The target is a MarR family transcriptional regulator from Streptomycetaceae.

Target sequence: MSSVTETALTARWVAVTRACAQINQAAERVLSERHGLCASAFEIMDVMARADGWIRAGELSSRASRSQPQVSRLLAQMVGAGYAERKPCSSDRRGFDVRLTPSGRELFSRSVDTMEAVLQEVAESSPEVRDVMGLTVTRE

Starting binder, the first template: PSRREKAKEILEELAESDNEDAAEWAEEYLEAFEEVEENEKSGKSGPFSFNWSQLIDFIEIFLYDSDYKENFSDEFLEKLEEVVELLQ

In silico complex, binder last:
Amino acid sequence: MSSVTETALTARWVAVTRACAQINQAAERVLSERHGLCASAFEIMDVMARADGWIRAGELSSRASRSQPQVSRLLAQMVGAGYAERKPCSSDRRGFDVRLTPSGRELFSRSVDTMEAVLQEVAESSPEVRDVMGLTVTRE
Amino acid sequence: PSRREKAKEILEELAESDNEDAAEWAEEYLEAFEEVEENEKSGKSGPFSFNWSQLIDFIEIFLYDSDYKENFSDEFLEKLEEVVELLQ
């Protein structure tokens, strides 16, 4: 690896960063316009959906790439909007378990469809995104 | 100064705390406070629009969740309780 040319590793890092920025910009725009969601909210919903039931709020913070205050804020917004619910942990009276409500799961499902469409569109227009994601040329 | 102005001043003071974790939480509350102010001025609403009731809930979750507050001083907790009272 130390024999890599002056452009190899740094150039790859820059390419990955550019591809991520392209994806994030497109995702943030479309999620916001269609669903009123920021990408952070989508990420938190994804973690909750995959947990198959209740998840500890503290564990949610550790699985997401977000700080505890940021996750707490997003949870408060989701609970207030009826997309998530919380209950005291049964095991020790500390903290909360959280999960998506049926409304939250439905919103998340629509958001996944949106994200897949956005990713396909960005991948069609960006060889860098295709390379980073390991995608091939789209079909009909 | 109004109750909301007093509450904001408390959050600003806490955001300057030497305790980095306390400052991080206070900064998030202050950003949420400013979002609510902006939403109120602009008339913005929507499923994820933050309002005063949700800001109160956001802070109260911290105050009543022992996992969050366990490592924070009584003074910090008392200041947050004062913020909640002022926002009521």

All structures and effects here come from computational prediction, not measurement.

## Mutant 1

Binder F58 rests against target S72, R73 and A76, and binder D67 forms a salt bridge with target R56. Is F58Y+D67E predicted to make the association less stable?

Result: Yes, far less stable. The model cannot place this binder reliably, so no contacts explain the loss, and neither substitution can be singled out.

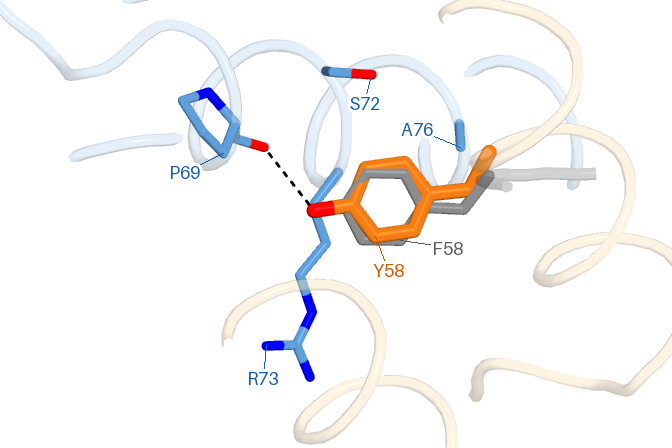
F58Y with target P69, S72, R73 and A76; the old side chain is gray, the new one orange and target residues blue. Only one of the repeated predictions is pictured each time, with dashes for its possible hydrogen bonds; a bond that most other predictions lack is treated as absent in the text.

## Mutant 2

Binder loop residue D65 touches target G95, while binder K69 has no lasting contact. Does D65N+K69I make a better predicted binder?

Result: No, a worse one. N65 touches target F96 instead, I69 remains uninvolved, and binder I61 gains target A76. Either lost charge could matter.

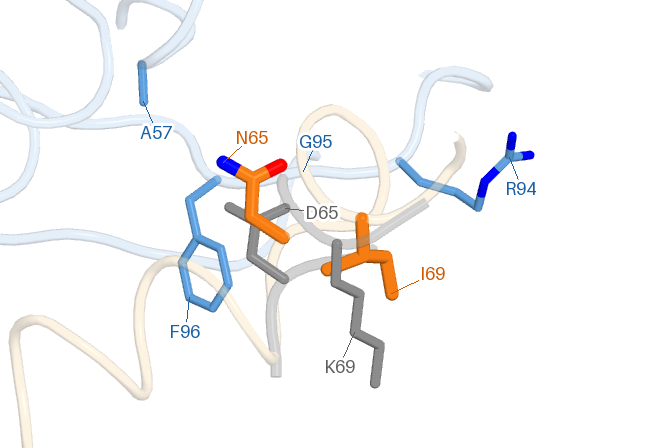
D65N+K69I with target R94, G95 and F96.

## Mutant 3

Binder loop residue F50 lies against target R73, A76 and Q77. Does F50H render the binder less effective in the model?

Result: No, about equally effective. H50 keeps only Q77, but hydrogen-bonds to it, perhaps offsetting the lost packing. Nearby contacts also shift, with binder D65 leaving target G95.

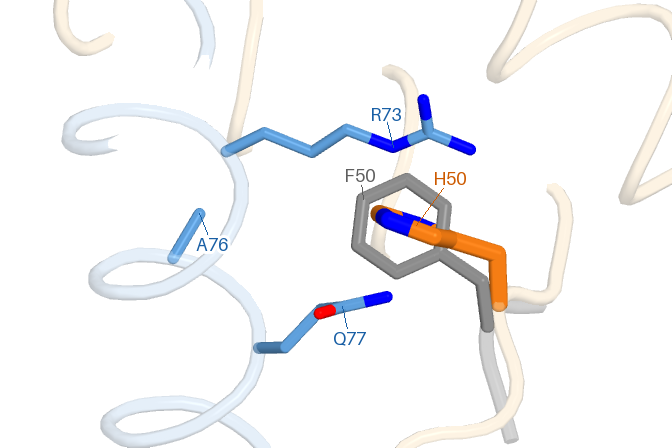
F50H with target R73, A76 and Q77.

## Mutant 4

In the binder's third helix, I61 contacts target R86 and F96; binder S66 grazes target R93, R94 and G95. Is I61M+S66G predicted to bind less well than the template?

Result: No, better binding is predicted, and this mutant becomes the template. M61 meets target L75, A76 and R86, while G66 only brushes R94 and G95. Unbranched methionine may fit this surface better, or glycine may free the backbone; their effects cannot be separated.

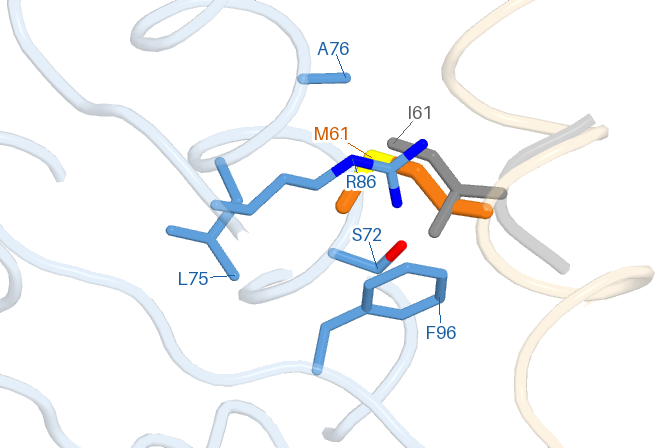
I61M with target L75, A76, R86 and F96.

## Mutant 5

Binder F50 and F58 both touch target R73 and A76, with F50 also on Q77 and F58 on S72. How would F50M+F58W change the modelled interaction?

Result: It would hardly change. M50 retains only Q77, while W58 keeps the old contacts and hydrogen-bonds to S72. Binder M61 trades target A76 for F96. Gains and losses may cancel.

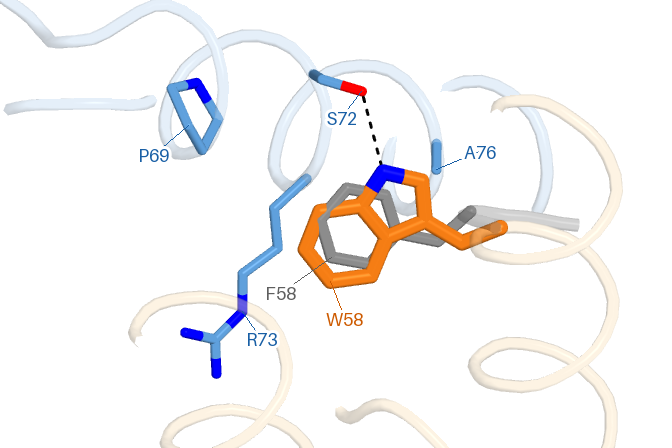
F58W with target S72, R73 and A76.

## Mutant 6

W25, in the binder's second helix, covers target Q68, P69 and S72; binder M61 meets target L75, A76 and R86. Does W25Q+M61E improve predicted binding?

Result: No, it is predicted to bind far worse, with no dependable bound arrangement. Both substitutions put polar groups where largely nonpolar side chains packed, so either could be responsible.

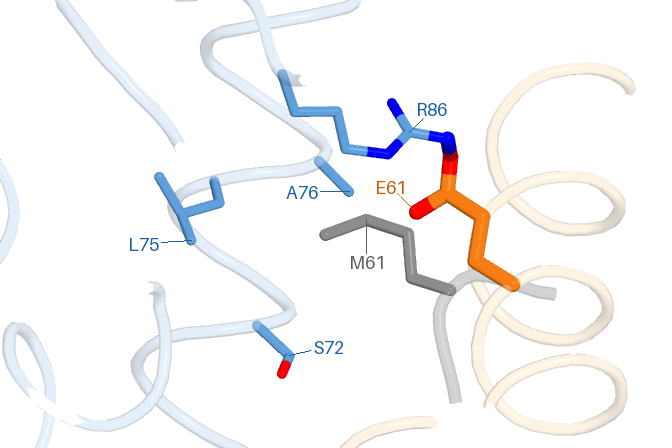
M61E with target L75, A76 and R86.

## Mutant 7

Binder Y64, in the third helix, leans on target F96. Is Y64E expected to destabilize the association?

Result: No, the modelled association becomes more stable, and Y64E joins I61M+S66G in the template. E64 still touches F96 and adds a salt bridge to target R86, while the backbone of binder G66 now hydrogen-bonds with target R94. An acid probably suits this arginine-rich patch better than a neutral ring.

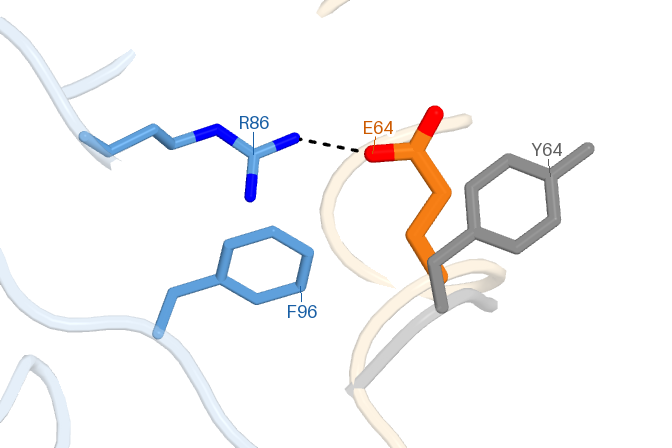
Y64E with target R86 and F96.

## Mutant 8

Binder A32, in the second helix, only grazes target R73. Does A32Y make this a better binder in the model?

Result: No, a worse one. Y32 packs against target R73 and Q77, but binder F50 loses R73 and A76, and binder F48 loses its backbone hydrogen bond to Q77. The bulky ring seems to crowd the neighboring loop.

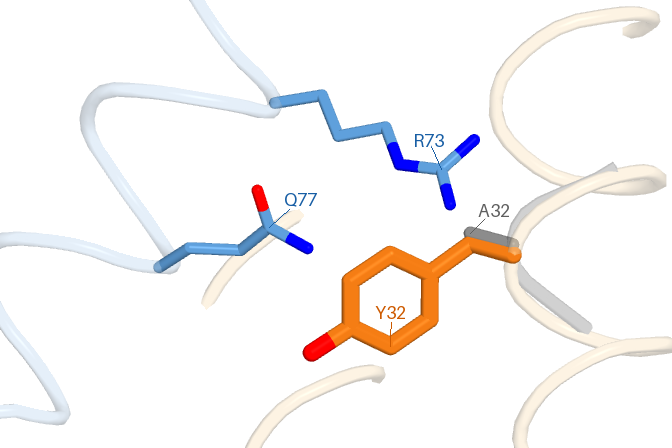
A32Y with target R73 and Q77.

## Mutant 9

Binder W25 spans target Q68, P69 and S72, and binder F50 spans target R73, A76 and Q77. Is W25Y+F50M predicted to render the binder less effective?

Result: Yes, less effective. Y25 misses S72 and M50 misses A76. Since F50M was tolerated alongside F58W, the smaller ring at 25 is the likelier cause.

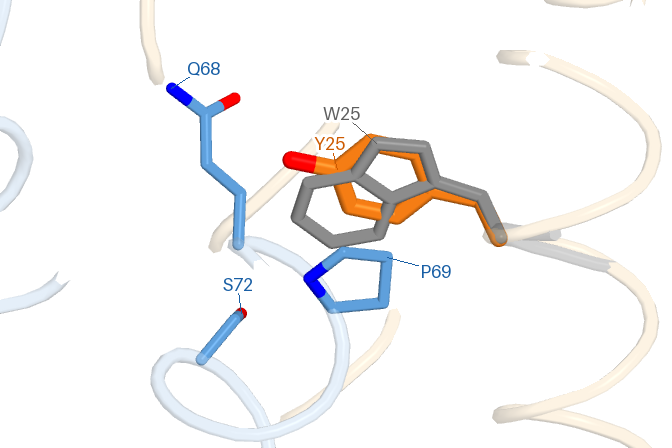
W25Y with target Q68, P69 and S72.

## Mutant 10

In the template, binder D65 touches target G95 and F96. Is weaker binding expected from D65I?

Result: Yes, weaker binding is predicted. I65 keeps only F96, and binder G66 loses some hydrogen bonding to target R94. Together with the D65N mutant, this suggests that aspartate's charge suits this basic neighborhood.

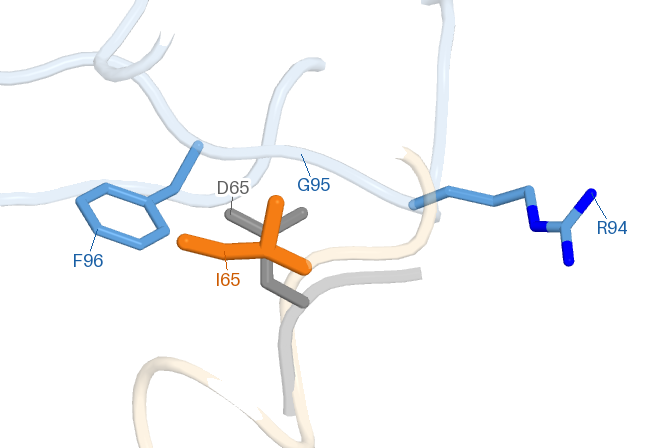
D65I with target R94, G95 and F96.

## Mutant 11

Binder S17 sits in a loop without steady target contact, and binder W25 rests on target Q68, P69 and S72. How would S17D+W25Y change the predicted interaction?

Result: It would weaken it greatly. D17 stays uninvolved. Y25 hydrogen-bonds to Q68 and keeps P69 but loses S72, and binder Y68 picks up target G58 and Q68. These gains apparently fall short, though the contacts do not explain so large a drop.

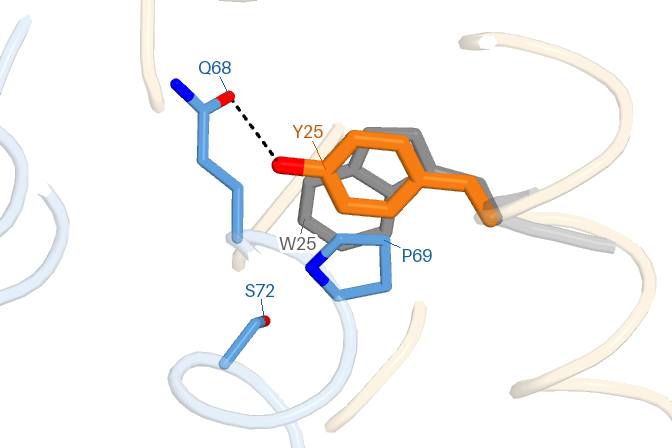
W25Y with target Q68, P69 and S72.

## Mutant 12

In the binder's second helix, W25 contacts target Q68, P69 and S72, whereas V36 has no regular partner on the target. Does W25Y+V36A raise predicted binding?

Result: No, computed binding is far worse. Y25 holds only P69, A36 remains off the interface, and binder F50 loses target A76. Reduced coverage at 25 probably contributes, though V36A could also affect the binder's fold.

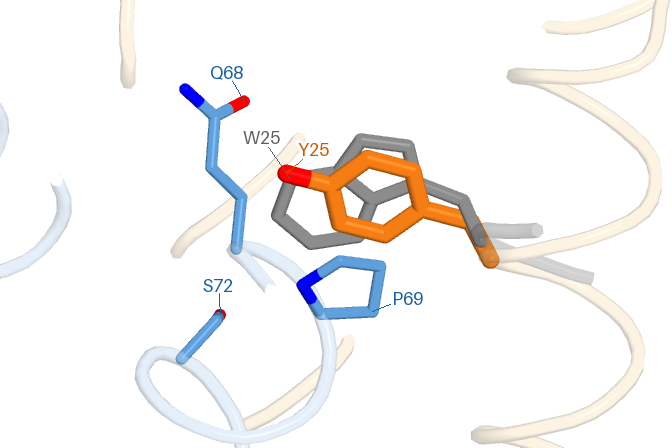
W25Y with target Q68, P69 and S72.

## Mutant 13

Binder W25 sits on target Q68, P69 and S72. Binder D67 pairs with target R56 but lies near the like-charged target D92. Does W25Y+D67E make the modelled association less stable?

Result: Yes, far less stable. Y25 hydrogen-bonds to Q68 but again misses S72. E67 gives up the salt bridge and makes a main-chain hydrogen bond with target R94. The recurring losses point to W25Y, although it is never tested alone.

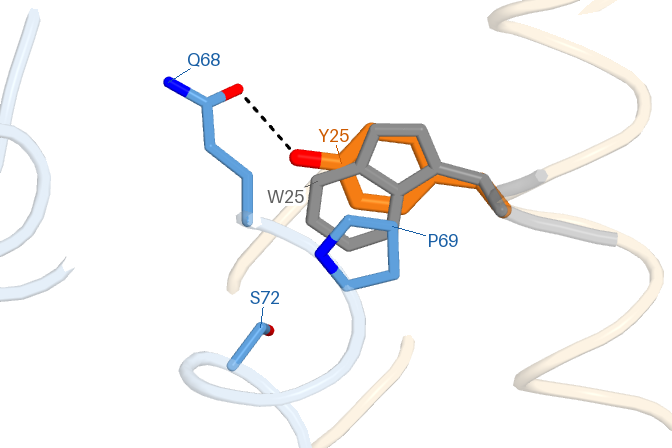
W25Y with target Q68, P69 and S72.

## Mutant 14

Binder F50 touches target R73, A76 and Q77, and binder D67 bridges to target R56. Does F50M+D67E make a better predicted binder?

Result: No, it is about the same. M50 keeps only Q77, and E67 again exchanges R56 for the backbone of target R94, moving clear of D92. D67E can thus be tolerated, which casts suspicion on its earlier partners, F58Y and W25Y.

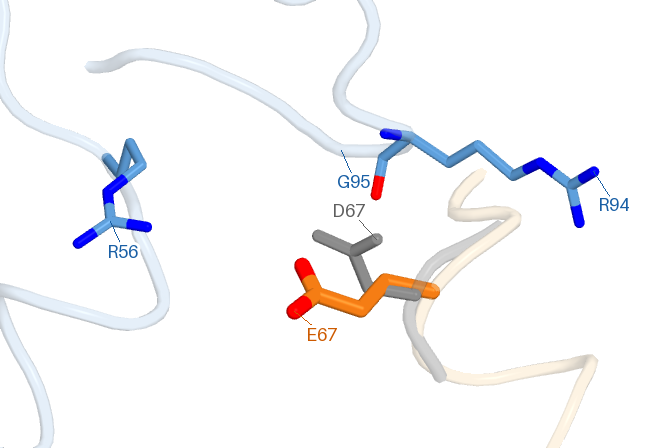
D67E with target R56, R94 and G95.

## Mutant 15

D57, in the binder's third helix, has no consistent target contact. Is D57L expected to render the binder less effective?

Result: No, about equally effective. L57 reaches target A76 and V79, and binder Q54 hydrogen-bonds to the backbone of target Q77. However, binder F50 loses A76 and binder G66 loses some bonding to target R94, perhaps cancelling the gain.

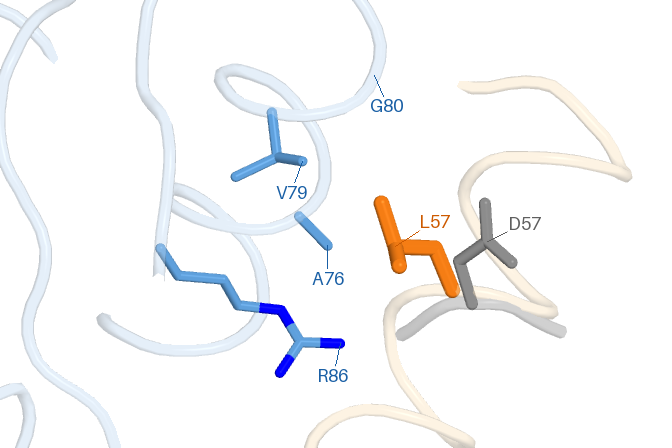
D57L with target A76 and V79.

## Mutant 16

In the same binder loop, P47 touches target Y83 and F50 touches target R73, A76 and Q77. Is P47I+F50K expected to bind less well than the template?

Result: No, comparable binding is predicted. I47 extends over target H35, G36, L37 and Y83, while K50 makes no lasting contact and binder F48 loses its hydrogen bond to Q77. Broader packing at 47 may compensate.

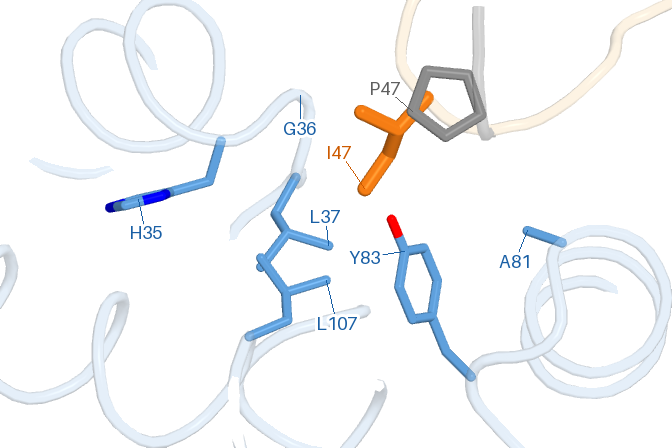
P47I with target H35, G36, L37 and Y83.

## What the predictions favor

The best design carries I61M+Y64E+S66G and is predicted to bind far better than the starting binder.

Final sequence: PSRREKAKEILEELAESDNEDAAEWAEEYLEAFEEVEENEKSGKSGPFSFNWSQLIDFIEMFLEDGDYKENFSDEFLEKLEEVVELLQ

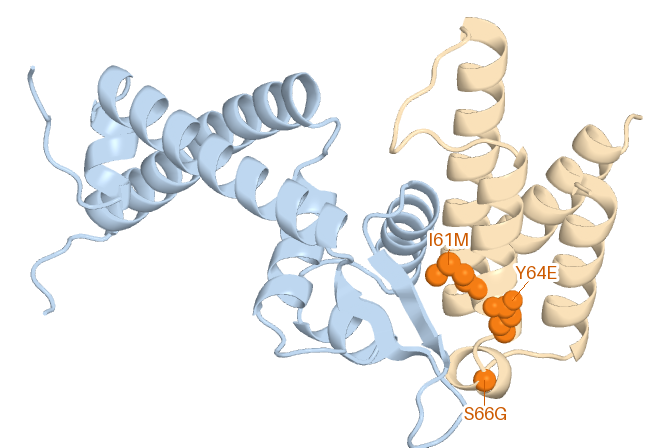
The final complex, with the target pale blue, the binder pale orange and changed side chains as orange spheres.

The predictions favor large nonpolar side chains along the target helix running from Q68 to A81. Binder W25 covers Q68, P69 and S72, and F58 covers S72, R73 and A76, where tryptophan also appears acceptable. Binder F48, never varied, contacts target L37, A41, M78 and Y83. Methionine at binder 61, gained together with glycine at 66, lies against target A76 and R86. Binder position 50 is more forgiving.

Around this packing, the predictions favor acids facing the target's arginines. Binder E64 with target R86 is the clearest case, and aspartate is preferred at 65. Binder E28, E31 and E35 pair with target R73, and E70 with R94, though none was varied. The salt bridge from binder D67 to target R56 seems dispensable.

The predictions argue against replacing binder W25, adding a bulky ring at 32 or removing the acid at 65. F58Y and M61E are also suspect, though each was seen only in a pair. New contacts appear to help little when they displace existing ones.